Nanobody replacements against the clostridial UPF0102 protein E7326_03090

The surface this nanobody covered was one face of a helix, the loop following it and the edge of a neighbouring strand, all on the UPF0102 protein E7326_03090 from Clostridia. Every structure here was computed, and every statement about binding is a prediction from a modelled interface, not a measurement.

Target sequence: MSGSDIVRVGLLGEMIALAALRRKGMKLVCRRYRGGSGEIDLVMQDGKTLVFTEVKYRPMGRVGDGLHAVMQDKRRRLRSAAAHYLAAHPGQLADVRFDCVEVTRAGIRHVKNAF

Starting nanobody: QVQLVESGGGLVQAGASLRLSCAASGSGVSSNTLISGWYRQAPGKQRELVAAISAKLDVINYADSVKGRFTISRDRAKNMVYLQMNSLKPEDTAVYYCNFRLRRRGEIYDSWGQGTQVTVSS

On the target, the helix supplied Arg79 through Ala88, the loop Pro90, Leu93, Ala94 and Asp95, and the strand Val96 and Phe98. Numbering runs sequentially along each chain and follows no antibody scheme. All replacements were in the nanobody, and each variant was built on and compared with the best design so far.

The first variant combined Ser54Pro in CDR2 with Arg101Gly and Asp110Asn in CDR3. Ser54 had grazed target Ala83, Arg101 had hydrogen-bonded to the backbone of target Leu86, and both Arg101 and Asp110 had rested against target Pro90 and Leu93. For this trio, predicted binding held about level, and the starting design stayed. Pro54 made no lasting contact and Gly101 only brushed Leu93, but Asn110 hydrogen-bonded to the Pro90 backbone. Nanobody Leu34 and Ile35 reached Leu93, Ile35 traded Leu86 for Ala87, and CDR2 lost contact with Val96 and Ala82. Gains and losses may have cancelled.

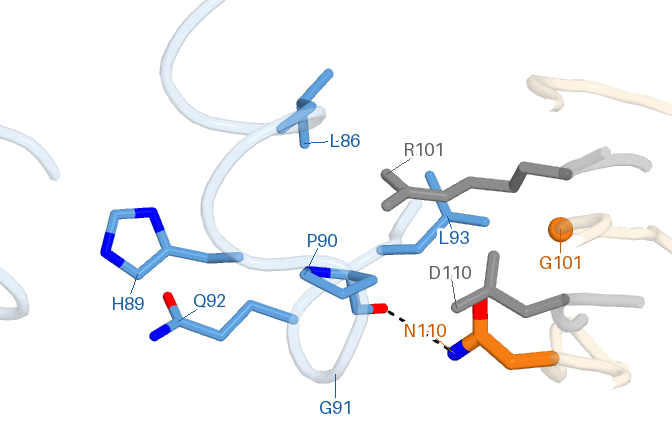
Arg101Gly and Asp110Asn near target Leu86, Pro90 and Leu93, with old side chains gray, new ones orange and target residues blue. Here and below, any dashes link polar atoms that lie close in one sampled model; the text follows the consensus of the predictions, so the two can differ.

Ser54His was tried alone, at the serine that skimmed target Ala83. In the model it appeared to compromise binding severely, and it was set aside. No reliable bound arrangement emerged. With these neighbouring residues, a ring beside the helix may have been hard to accommodate.

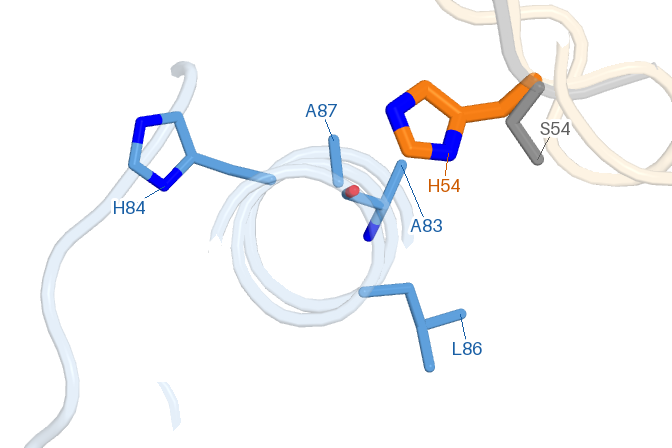
Ser54His laid onto the earlier design's pose, near target Ala83, His84, Leu86 and Ala87.

Asp110Asn was also tried alone, replacing the carboxylate that lay against target Pro90 and Leu93. This sequence was predicted to bind more tightly and became the best design so far. Asn110 again hydrogen-bonded to the Pro90 backbone. An amide can donate a hydrogen bond to a carbonyl where a charged aspartate cannot, and removing a charge from beside nonpolar residues probably helped too.

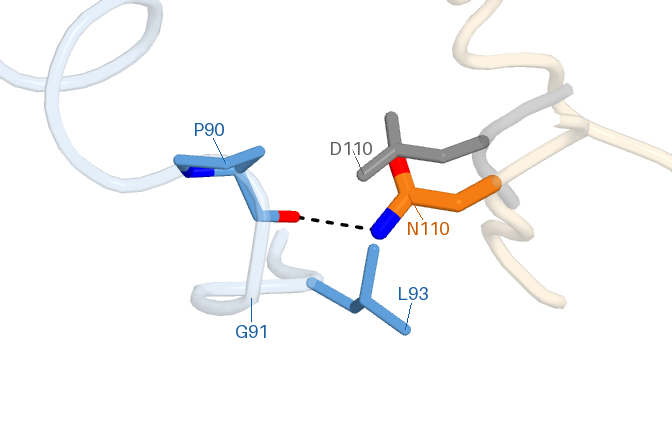
Asp110Asn beside target Pro90, Gly91 and Leu93.

Ile108Trp changed a CDR3 residue that lay along target Leu93, Ala94 and Asp95. According to the model, it probably enhanced recognition, and it was carried forward with Asn110. The tryptophan touched the same residues, while Asn110 gained contact with Leu93. The broad indole likely covered this stretch of loop more fully than isoleucine had.

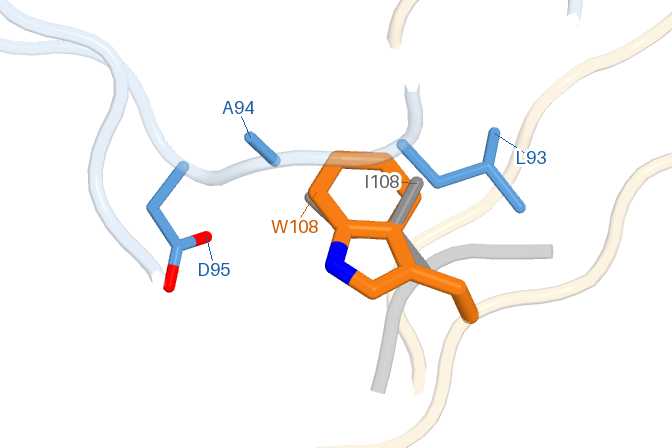
Ile108Trp against target Leu93, Ala94 and Asp95.

Asn61Asp, Asn99Asp and Arg101Lys came together. Asn61 in CDR2 had leaned on target His84, Asn99 in CDR3 had only just reached Pro90, and Arg101 had bridged the Leu86 backbone and the loop. The computed consequence was much worse binding, so none was kept. The model could not place the nanobody with confidence. Burying new carboxylates or losing arginine's reach could have been costly, but the effects could not be separated.

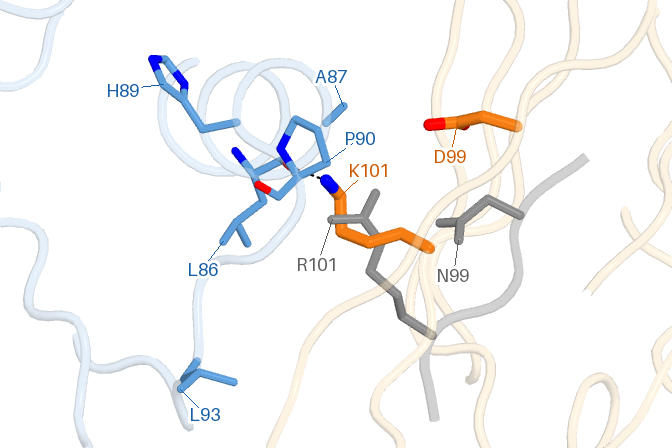
Arg101Lys and Asn99Asp near target Leu86, Pro90 and Leu93.

Leu57Trp enlarged a CDR2 residue that sat on target Ala82, Ala83 and Phe98. It appeared neutral in the prediction and was not adopted here. The indole kept those contacts and extended to Arg79, Leu86 and Val96, spanning helix and strand. However, nanobody Lys56 lost Val96 and Val59 lost Ser80, which may have offset the wider coverage.

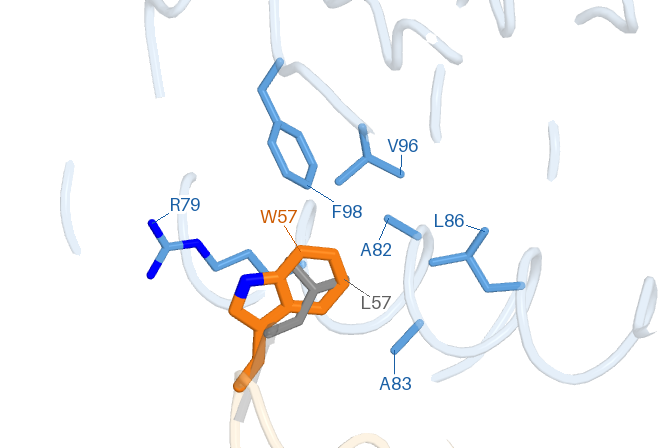
Leu57Trp among target Arg79, Ala82, Ala83, Leu86, Val96 and Phe98.

Ile35Leu moved the branch point of a CDR1 side chain that touched target Leu86. The resulting sequence was predicted to bind more loosely and was passed over. Leu35 reached Ala87 as well, nanobody Val59 met Arg79, and Asn61 formed hydrogen bonds with Ser80. Meanwhile Tyr39 lost Pro90, Lys56 lost Val96 and Leu57 lost Ala82. This suggested a small shift of the whole nanobody that cost more in packing than it returned.

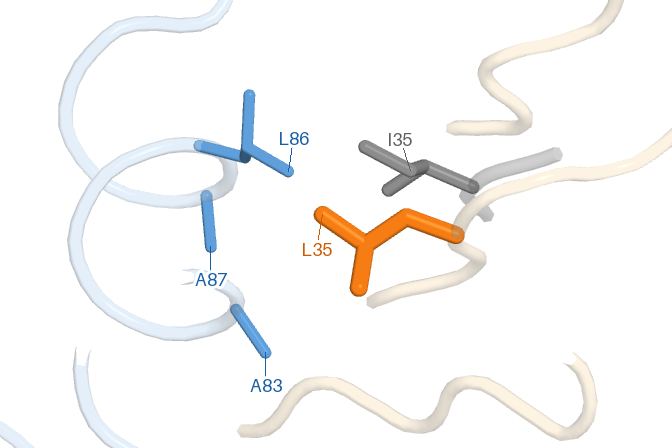
Ile35Leu near target Ala83, Leu86 and Ala87.

The next variant carried Ile35Arg, Asn61Ser and Arg101Trp. Ile35 and Arg101 had both contacted target Leu86, Arg101 also the loop, and Asn61 His84. By the model's account, the set probably impaired recognition greatly, and it was dropped. There was no trustworthy complex to inspect. A charge against the nonpolar helix face and a bulky ring at its end were both plausible causes.

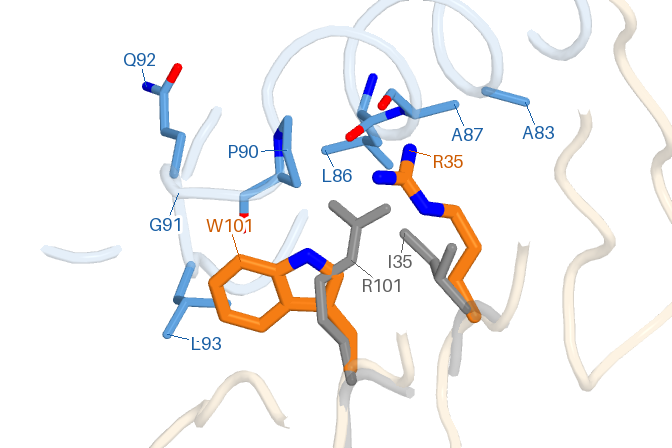
Arg101Trp and Ile35Arg laid onto the earlier design's pose, near target Leu86, Ala87, Pro90 and Leu93.

Ile35Leu, Ser54His and Leu57Trp were then combined. The original residues had lined the target helix, Ile35 at Leu86, Ser54 lightly at Ala83, and Leu57 at Ala82, Ala83 and the strand's Phe98. Predicted binding improved, and all three entered the best design so far. Leu35 covered Leu86 and Ala87, His54 settled on Ala83, and Trp57 again spread from helix to strand, although Lys56 lost Val96. Singly, these replacements had been unfavourable, very unfavourable and neutral, respectively. They therefore seemed to depend on one another, perhaps fitting the helix only as a jointly reshaped surface.

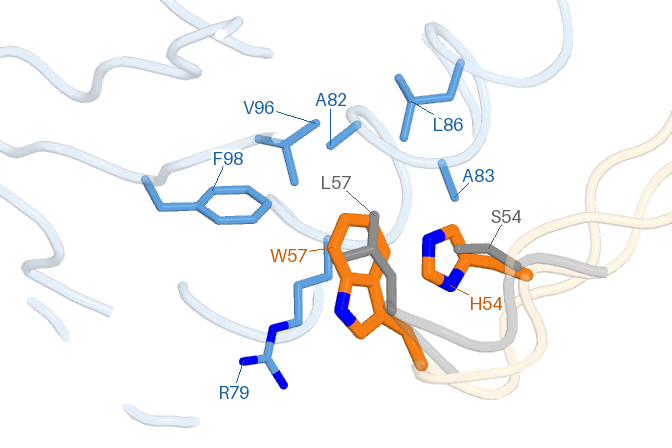
Leu57Trp and Ser54His near target Arg79, Ala82, Ala83, Leu86, Val96 and Phe98.

Arg101Phe put an aromatic ring where arginine had bonded to the backbone of target Leu86 and lain over Pro90 and Leu93. It appeared to damage modelled binding badly and was rejected. No convincing docked structure was found. Since glycine had been tolerated here in a combination, the lost hydrogen bond alone seemed an insufficient explanation, and a rigid ring may simply not have fitted.

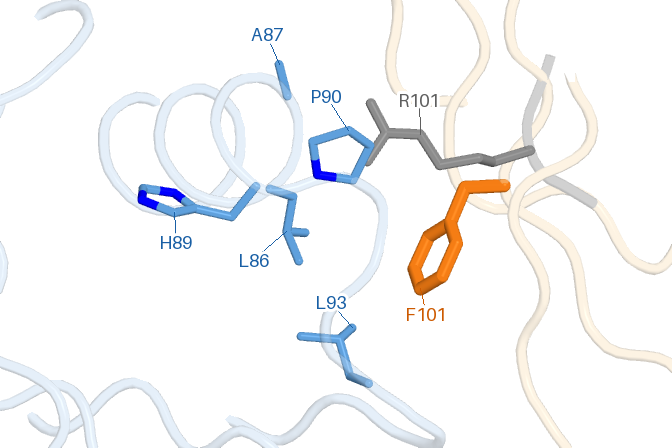
Arg101Phe near target Leu86, Ala87, Pro90 and Leu93.

Leu35Arg replaced the leucine resting on target Leu86 and Ala87. That sequence was expected to bind far more loosely, so leucine stayed. Its position on the target was left unresolved, as with the earlier variant containing Arg35. These nonpolar target side chains likely offered nothing to compensate for burying a long, charged group.

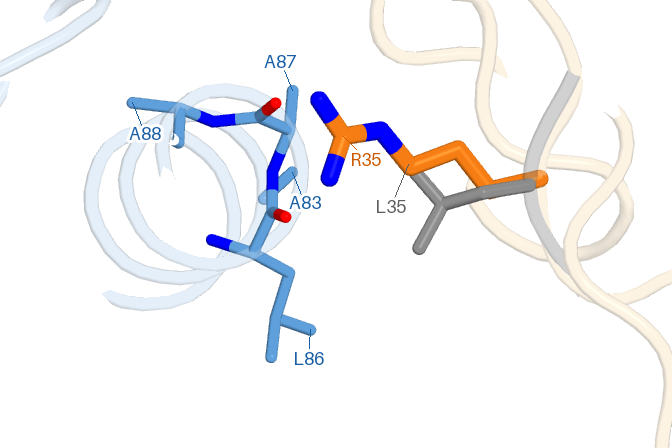
Leu35Arg laid onto the earlier design's pose, near target Ala83, Leu86, Ala87 and Ala88.

Trp57Leu, Arg103Ser and Asn110Asp were made together. Trp57 had spanned the target's helix and strand, Arg103 in CDR3 had formed a salt bridge with Asp95, and Asn110 had bonded to the Pro90 backbone and touched Leu93. In the model, recognition was probably impaired to a large degree, and the variant was discarded. It gave no dependable binding geometry. Several separate anchors had presumably weakened at once, so no single replacement could be blamed.

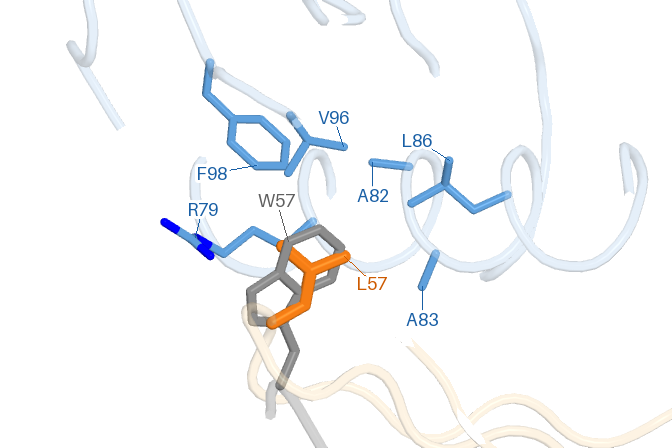
Trp57Leu, from the combined variant, near target Arg79, Ala82, Ala83, Leu86, Val96 and Phe98.

Asn61Lys lengthened and charged the residue beside target His84. Here the predicted effect was a steep fall in binding, and asparagine remained. Lys61 kept the His84 contact and hydrogen-bonded to Ser80, while nanobody His54 came away from Ala83. These modest changes did not explain so large a drop, though a positive charge may have been unwelcome near this arginine-rich helix.

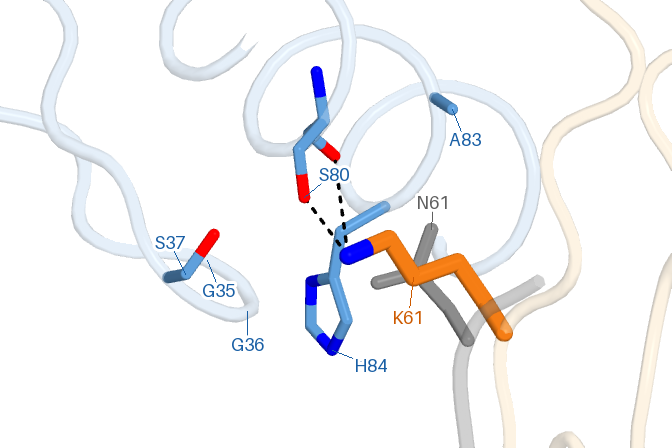
Asn61Lys near target Ser80, Ala83 and His84.

Trp57Leu was next made alone, removing the indole that stretched from target Arg79 to Val96 and Phe98. It appeared to compromise computed binding, and tryptophan was retained. Leucine still touched Arg79, Ala83 and Phe98 but missed Ala82, Leu86 and Val96. The larger ring thus seemed to matter once Leu35 and His54 were present, although it had brought no gain without them.

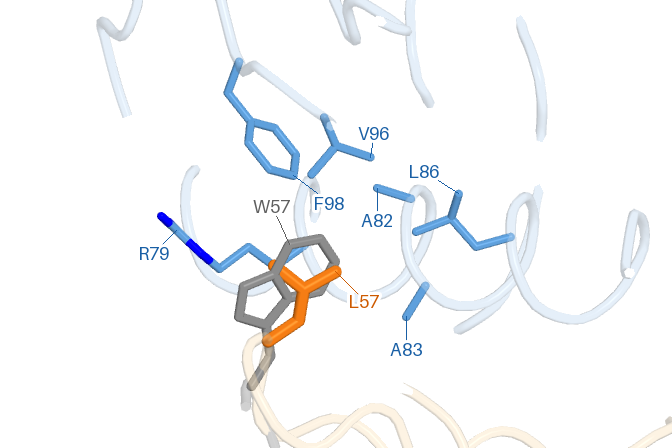
Trp57Leu on its own, near target Arg79, Ala82, Ala83, Leu86, Val96 and Phe98.

Arg101Gln shortened and neutralized the side chain linking the target's Leu86 backbone with Pro90 and Leu93. This sequence was predicted to bind about as tightly, so the best design so far kept arginine. Gln101 hydrogen-bonded to the Pro90 backbone instead and still touched Leu93. A flexible polar side chain could apparently do this job without a positive charge.

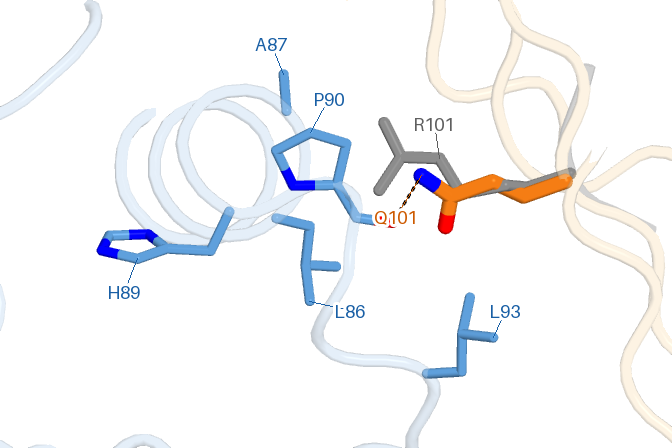
Arg101Gln near target Leu86, His89, Pro90 and Leu93.

Val59Leu extended a CDR2 residue that sat against target Ser80 and Ala83. The model indicated that it probably impaired recognition, and it was not taken up. Leu59 kept Ala83 but exchanged Ser80 for Arg79, which nanobody Trp57 then no longer touched. The longer side chain may have crowded its neighbour.

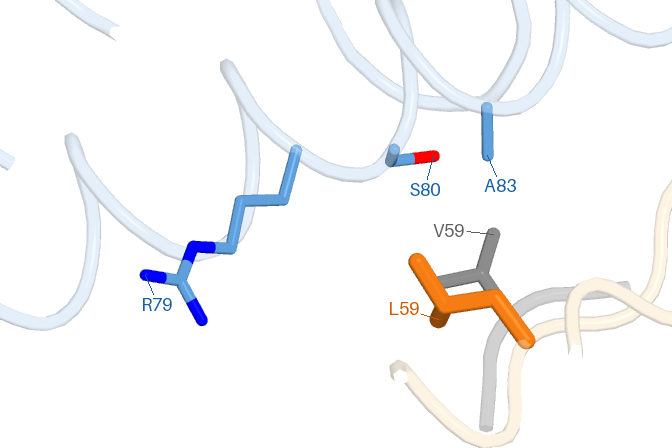
Val59Leu near target Arg79, Ser80 and Ala83.

Arg103Glu reversed the charge of the residue paired with target Asp95. Predicted binding worsened, and arginine stayed. The glutamate lay close to Asp95, so a salt bridge had likely given way to repulsion between two carboxylates.

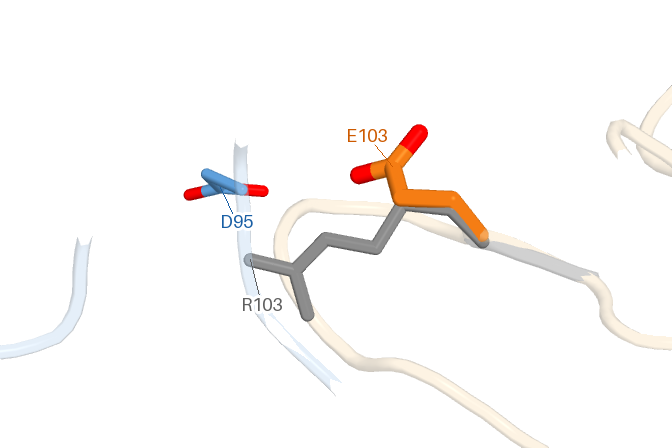
Arg103Glu beside target Asp95.

Asn61Leu put a nonpolar side chain of similar size at the contact with target His84. It appeared to leave modelled binding essentially unchanged and was not adopted. Leu61 touched both His84 and Ala83. The amide thus seemed dispensable, and set beside lysine, this suggested that modest size or lack of charge mattered more.

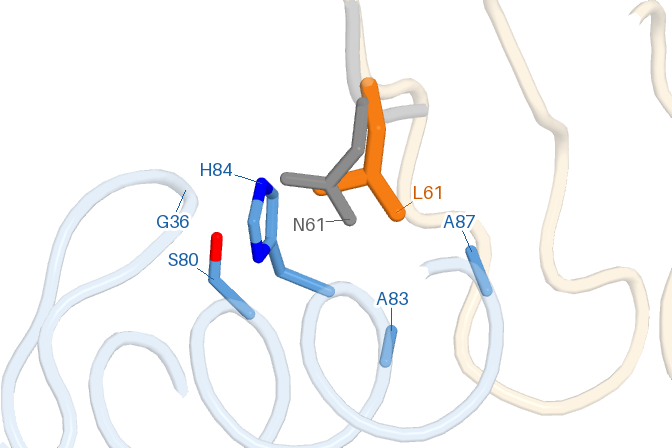
Asn61Leu near target Ser80, Ala83, His84 and Ala87.

The best design overall carried Ile35Leu, Ser54His, Leu57Trp, Ile108Trp and Asp110Asn. It was predicted to bind far better than the starting nanobody, with a confidently modelled interface.

Final nanobody: QVQLVESGGGLVQAGASLRLSCAASGSGVSSNTLLSGWYRQAPGKQRELVAAIHAKWDVINYADSVKGRFTISRDRAKNMVYLQMNSLKPEDTAVYYCNFRLRRRGEWYNSWGQGTQVTVSS

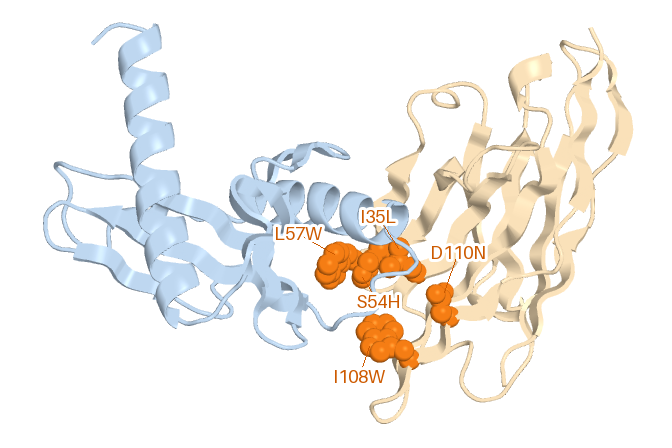
The final complex, with the target pale blue, the nanobody pale orange and side chains that differ from the start as orange spheres.

On the target's helix and strand, the predictions favoured close, largely nonpolar packing. Nanobody Leu35 on Leu86 and Ala87, His54 on Ala83 and Trp57 reaching Val96 and Phe98 were favoured as a set, with compact Val59 beside them and an uncharged asparagine or leucine at 61. Framework Tyr39, Leu49 and Trp112 covered target Ala87 and Pro90 but were never varied.

On the target's loop, the predictions favoured a broad aromatic at nanobody position 108, a neutral hydrogen-bond donor at 110 for the Pro90 backbone, arginine at 103 opposite Asp95, and arginine or glutamine at 101. They argued against arginine at 35, leucine at 59, lysine at 61, an aromatic ring at 101, acidic residues at 103 or 110, and introducing Leu35 or His54 without the rest of their set.